Side-chain changes in a helical minibinder against arsenate reductase

The starting design is a 75-residue minibinder that lays two helices across a mostly helical face of a bacterial arsenate reductase. All structures and effects on binding described here are computed, and none has been tested experimentally.

Target sequence: MSACTLYYNPDCSKCRGALELLEGRGIAPHIVRYLDAPPDAAALERLVGLLGGNARVLLRADEPEYGALGLDDPGLDNAALIAAIVAHPRLLQRPIVVAGGKAAIGRPPQRVLDIF

Starting design: SEEDEAEEAEILALEAIVYPYFEPVLDLKYELRRRGGSPRLLAIVEREWAIYLAMFARLEERRKRLRARMRRRRQ

The two are predicted to dock like this:
Amino acid sequence: MSACTLYYNPDCSKCRGALELLEGRGIAPHIVRYLDAPPDAAALERLVGLLGGNARVLLRADEPEYGALGLDDPGLDNAALIAAIVAHPRLLQRPIVVAGGKAAIGRPPQRVLDIF
Amino acid sequence: SEEDEAEEAEILALEAIVYPYFEPVLDLKYELRRRGGSPRLLAIVEREWAIYLAMFARLEERRKRLRARMRRRRQ
């Protein structure tokens, strides 16, 4: 069995779909409910690296904090964006699957299977 | 090959087109499980979701074969 982590919000349809697709392949991920147990900066830095190095892929632009904190500013570096997510976990894009030194964002949910 | 890459891209596009038609089925499945008390309706909805999973599995099997062929050619 491969070690697999899924960053998950049960109120998110894409998260539910990603989990169903993983389970349909016999993959039982470790579920991280990131709103209850938010990842720290080190974990987010790892995700950024696995996802190609641009922290903007981790940001939900439709959250009120995105606008309120001015996160659309192209001058903000990865560290500033990660700090915003640490302070405001709702900003974190989901679902995110991590396994075998790879990661994918499940939008659409089928993309979680790309890393297997 | 370019043909294999194009076929894989087409499969990914079809998956993205089809999934939104089944997302409401999945949402209903979760709501019925949370609410409880409707086992016959839940069984119907689970069967509909299983139809999607079977279709998706066929597309993913084809995509895996294409990816394996493409890896061999790069070697």

The binder's first helix runs past target Ser13, Lys14, Arg16 and Glu20 and also reaches target Pro109 to Arg111. Its second helix meets target Leu21, Arg25, Leu113 and Asp114, among others. Below, residues belong to the binder unless labeled as the target's, and each mutant is built on and compared with the best design so far.

The first mutant has phenylalanine in place of Glu60, which rests against target Arg25 from the second helix. In the model, this seems to help binding. The ring keeps that contact and adds target Leu113 and Phe116, probably covering a hydrophobic patch that suits glutamate poorly. Phe60 is carried forward.

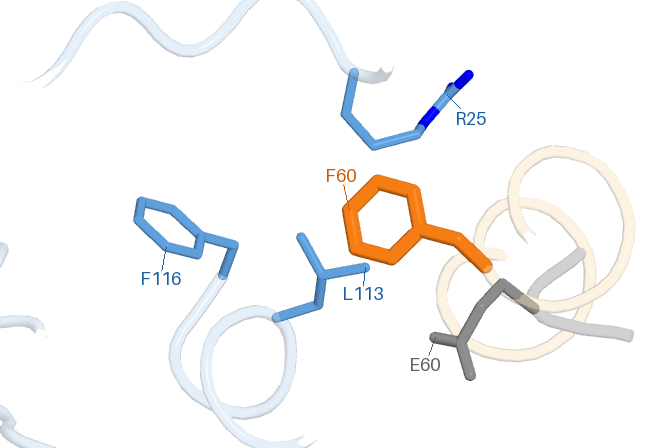
Phenylalanine (orange) in place of Glu60 (gray), with target Arg25, Leu113 and Phe116 (blue). Dashes in these pictures mark polar contacts in a single prediction; only those that persist from model to model count as bonds in the text.

Next door, proline goes in place of Glu61, which forms a salt bridge with target Arg25. This is predicted to make the binder far less sticky, and no reliable bound arrangement emerges. Proline removes the charge and cannot donate a backbone hydrogen bond, so it may distort the helix beside Phe60. Glu61 stays.

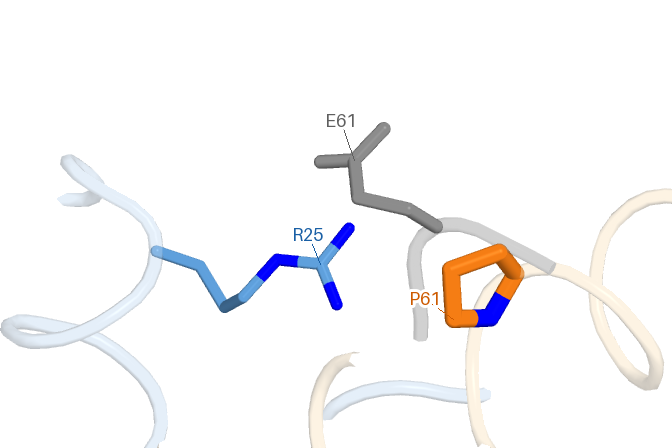
Proline in place of Glu61, with target Arg25.

Another mutant combines valine in place of Tyr52, which grazes target Leu21, with phenylalanine in place of Glu61, the partner of target Arg25. Introducing both is expected to lower binding sharply, and the model cannot place the binder with confidence. Lost aromatic bulk or the lost salt bridge could be responsible, and neither change is kept.

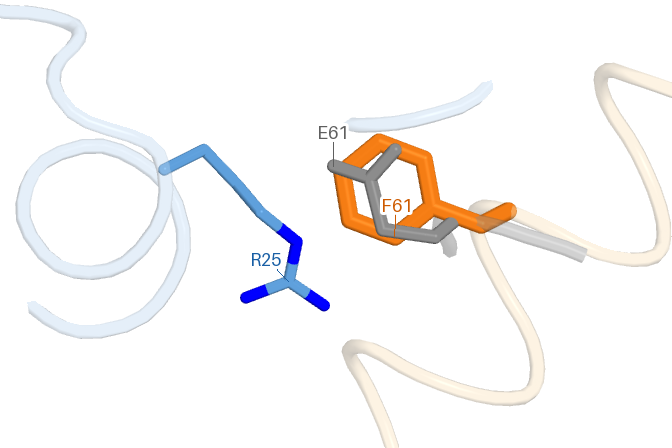
Phenylalanine in place of Glu61, with target Arg25.

Isoleucine in place of Phe60 alters the residue lying against target Arg25, Leu113 and Phe116. It seems to hurt predicted binding badly, leaving no trustworthy complex to inspect. Hydrophobicity alone is apparently insufficient, perhaps because a shorter, branched side chain cannot span the patch as the ring does. Phe60 remains.

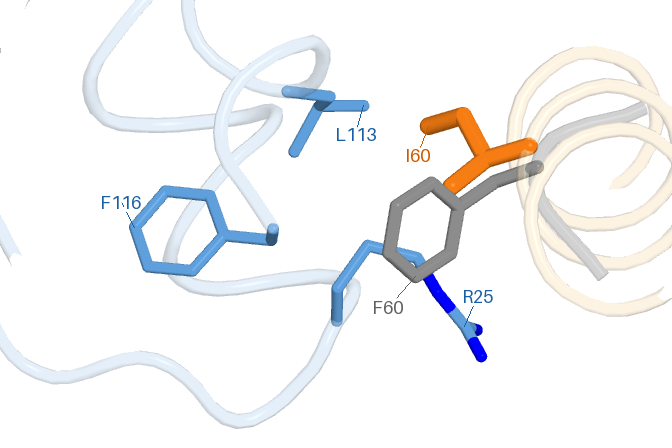
Isoleucine in place of Phe60, overlaid on the earlier design's pose, with target Arg25, Leu113 and Phe116.

On the first helix, leucine goes in place of Glu15, which touches target Gln110 and shares a backbone hydrogen bond with it. The modeled binder becomes much less sticky and finds no convincing position. Leucine may be a poor match for the polar surface around target Gln110 and Arg111, so Glu15 is retained.

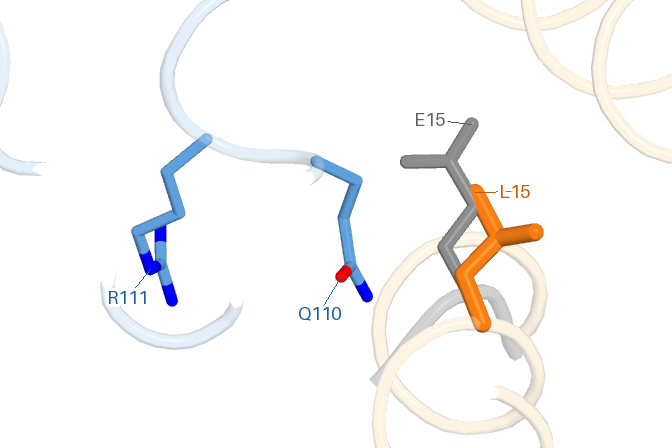
Leucine in place of Glu15, with target Gln110 and Arg111.

Now take aspartate in place of Leu12, which leans on target Arg111, together with valine in place of Leu26, which contacts target Arg16 and Glu20. The pair is predicted to raise binding greatly, and both are carried forward. Asp12 forms a salt bridge with target Arg111, while Val26 keeps leucine's partners. Tyr19 and Phe22 gain contact with target Leu21, and Phe22 with target Glu20, although Glu15, Tyr30 and Arg63 lose polar links. Better charge matching or closer seating of the helix could explain the gain, but neither change is tested alone.

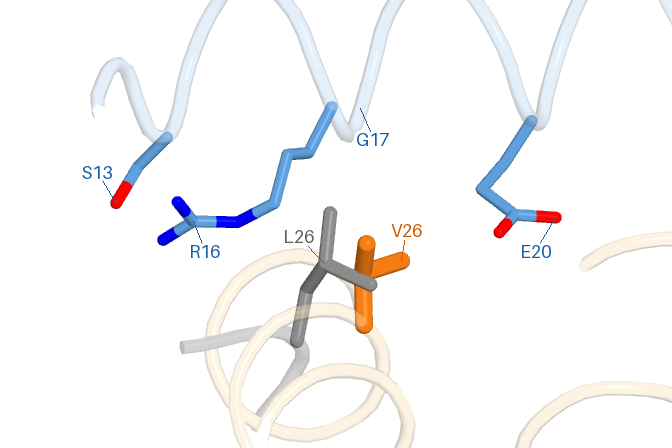
Valine in place of Leu26, with target Ser13, Arg16, Gly17 and Glu20.

Lysine in place of Arg67 changes a residue that hydrogen-bonds to the backbone of target Asp114. This seems not to matter for computed binding. Lysine makes the same bond, so either donor presumably serves, and Arg67 stays.

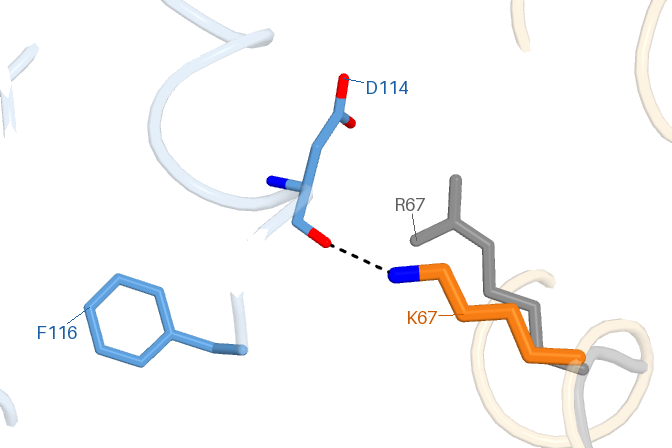
Lysine in place of Arg67, with target Asp114 and Phe116.

Leucine goes in place of Tyr19, whose ring sits against target Leu21 and Pro109. The prediction is a far less sticky binder. Leucine reaches only the proline, and Glu23 and Asp27 both lose hold of target Ser13, with Glu23 now touching target Pro109. The tyrosine probably helps position this whole stretch of helix, and it is kept.

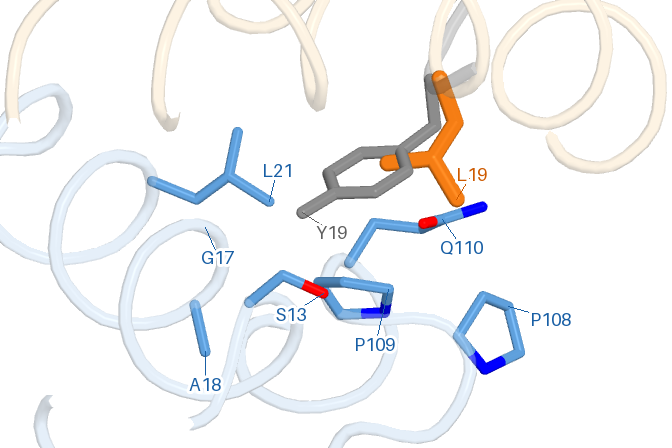
Leucine in place of Tyr19, with target residues including Ser13, Leu21 and Pro109.

Methionine in place of Trp49 changes a side chain that both touches and hydrogen-bonds to target Glu20. Introducing it is expected to raise binding. Methionine keeps the contact without the bond, Lys29 now lies against that glutamate too, and Phe22 shifts from target Glu20 to target Gly17. A slimmer, flexible side chain may let its neighbors settle better. Met49 joins the best design so far.

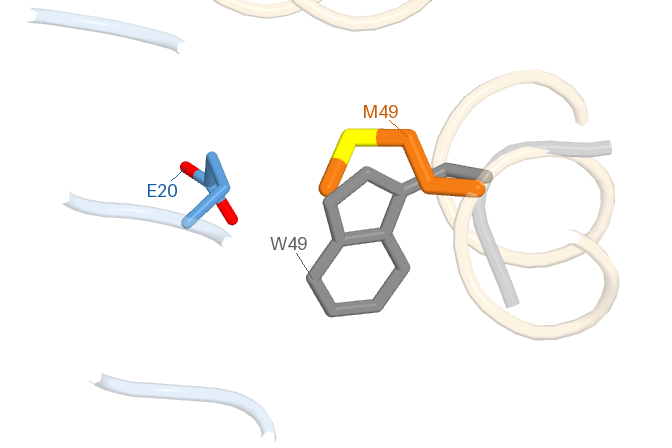
Methionine in place of Trp49, with target Glu20.

The next mutant has tryptophan in place of Tyr19, now touching target Pro109, and lysine in place of Glu23, which contacts target Ser13 and pairs with target Lys14. Together they seem to hurt modeled binding and are dropped. Trp19 adds target Lys14 and Gly17, but the salt bridge disappears, Asp27 loses its bond to target Ser13, and Phe60 leaves target Phe116. The larger ring may displace the binder, or the two lysines may repel.

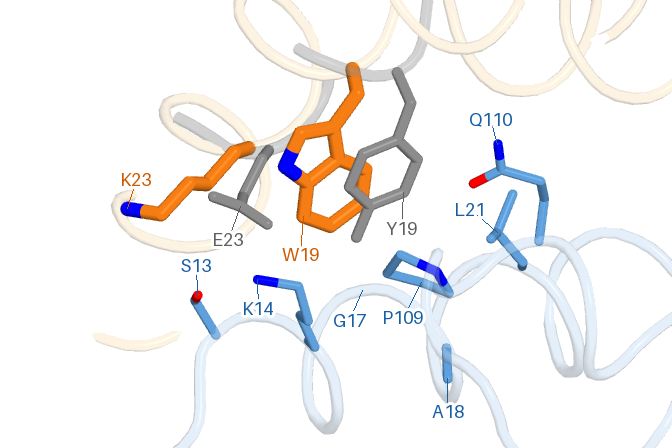
Tryptophan in place of Tyr19 and lysine in place of Glu23, with target residues including Ser13, Lys14, Gly17 and Pro109.

Alanine in place of the same Glu23 comes with glutamate in place of Asp27, which hydrogen-bonds to target Ser13 and pairs with target Arg16. The binder is computed to be about as sticky as before. Ala23 makes no lasting contact, while Glu27 touches the serine and keeps the arginine bridge. The bridge to target Lys14 therefore looks dispensable, at least in this combination. Neither change is adopted.

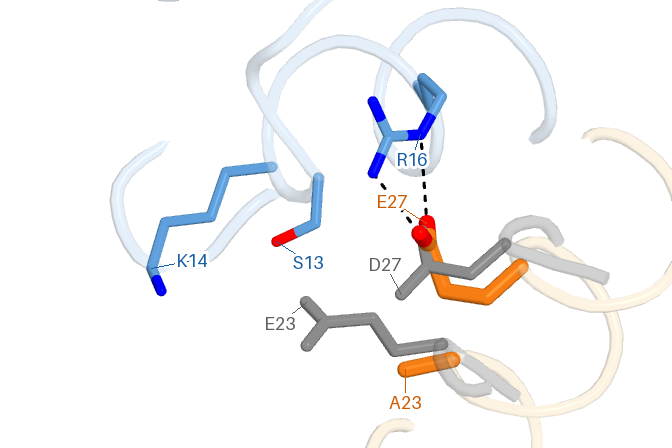
Alanine in place of Glu23 and glutamate in place of Asp27, with target Ser13, Lys14 and Arg16.

Glutamate in place of Asp12 lengthens the acid paired with target Arg111. This is predicted to leave binding intact. Glu12 only brushes the arginine, which suggests that a firm salt bridge here is not essential. Asp12 stays.

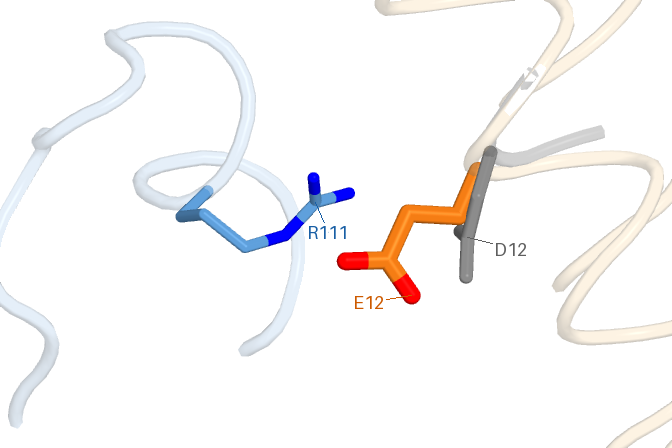
Glutamate in place of Asp12, with target Arg111.

Threonine goes in place of Glu15, which contacts target Gln110 and pairs with target Arg111, along with histidine in place of Met49, which rests on target Glu20. In the model, this seems to hurt binding. Thr15 keeps the glutamine contact but loses the bridge. His49 hydrogen-bonds to target Glu20, while Lys29 loses its packing there and Leu53 leaves target Leu21. The lost charge or looser packing could be the cost, and both changes are set aside.

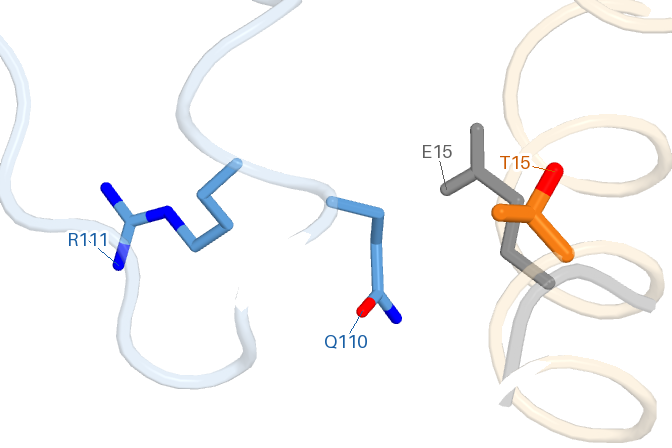
Threonine in place of Glu15, with target Gln110 and Arg111.

Glutamate in place of Arg67 reverses a charge that now only skims target Asp114. The modeled binder is no more or less sticky. Glu67 has no stable partner on the target, consistent with a peripheral position, and the change is not kept.

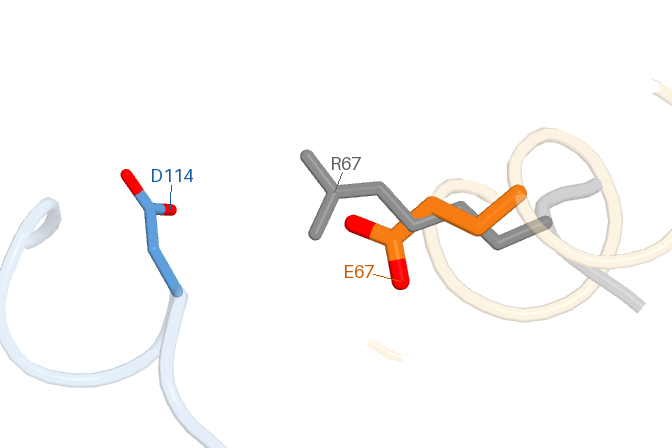
Glutamate in place of Arg67, with target Asp114.

Tryptophan in place of Val26 enlarges the residue facing target Arg16 and Glu20. Introducing it is expected to lower binding. The ring instead meets target Gly17 and Pro109 and hydrogen-bonds to target Ser13, while Phe22 loses target Gly17 and Glu23 loses target Lys14. Despite the new bonds, its bulk probably disturbs the surrounding fit. Val26 remains.

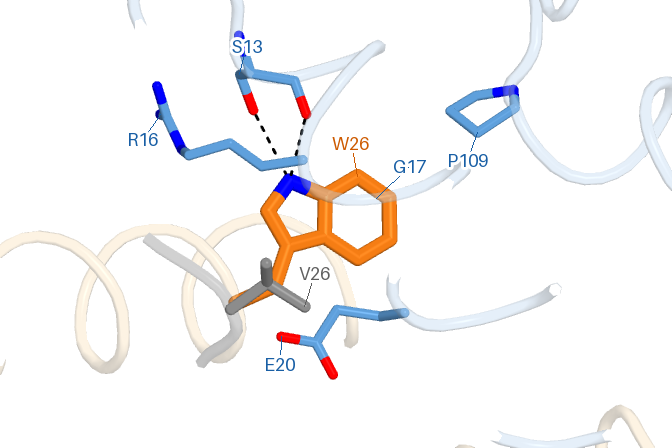
Tryptophan in place of Val26, with target Ser13, Arg16, Gly17, Glu20 and Pro109.

Lysine goes in place of Arg63, which sits near the likewise positive target Arg111. This seems not to matter for predicted binding. Lys63 and Arg67 both gain salt bridges to target Asp114, and the like charges stay close. The contacts do not explain why the new bridges bring no benefit. Arg63 is retained.

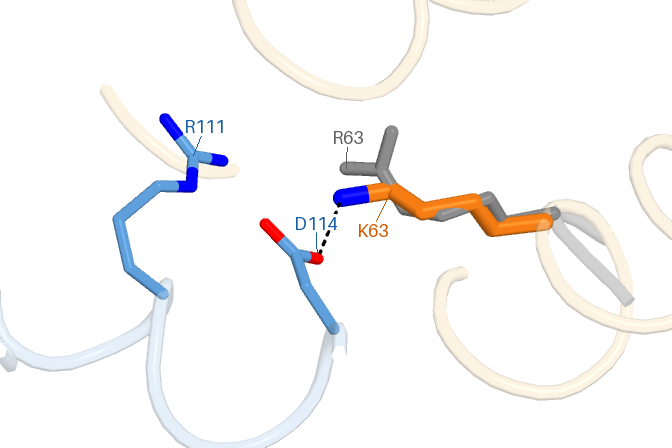
Lysine in place of Arg63, with target Arg111 and Asp114.

The best design overall carries Asp12, Val26, Met49 and Phe60. It is predicted to bind far better than the start, with a confidently modeled interface.

Final design: SEEDEAEEAEIDALEAIVYPYFEPVVDLKYELRRRGGSPRLLAIVEREMAIYLAMFARLFERRKRLRARMRRRRQ

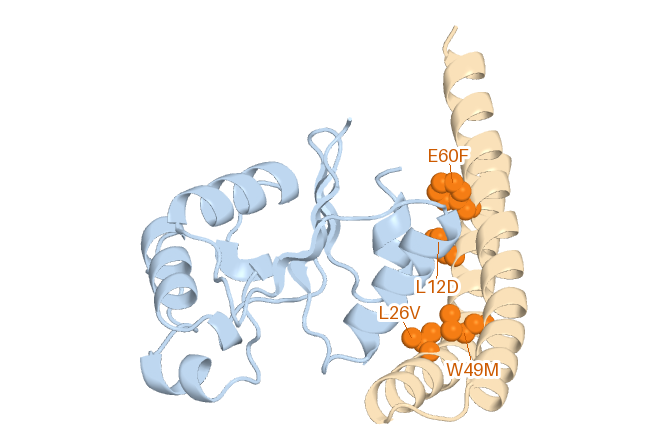
The final complex, with the target in pale blue, the binder in pale orange and the side chains that differ from the start as orange spheres.

For this target, the predictions favor two aromatic anchors: phenylalanine at binder position 60, against target Arg25, Leu113 and Phe116, and tyrosine at 19, beside target Pro109. Between them, Phe22, Leu53 and Phe56 cover target Leu21. Near target Glu20 they favor modest bulk, with methionine at 49 and valine at 26, though the valine's gain is seen only together with aspartate at 12.

They also favor acids near the target's arginines, most clearly Glu15 by target Gln110 and Arg111, and either acid appears acceptable at 12 and 27. Position 67 tolerates either charge, and 63 takes lysine or arginine. The models argue against aliphatic substitutes for the anchors, leucine at 15, tryptophan at 26 and proline at 61 within the helix. An added hydrogen bond or salt bridge does not reliably improve predicted binding, so check what it does to the packing around it.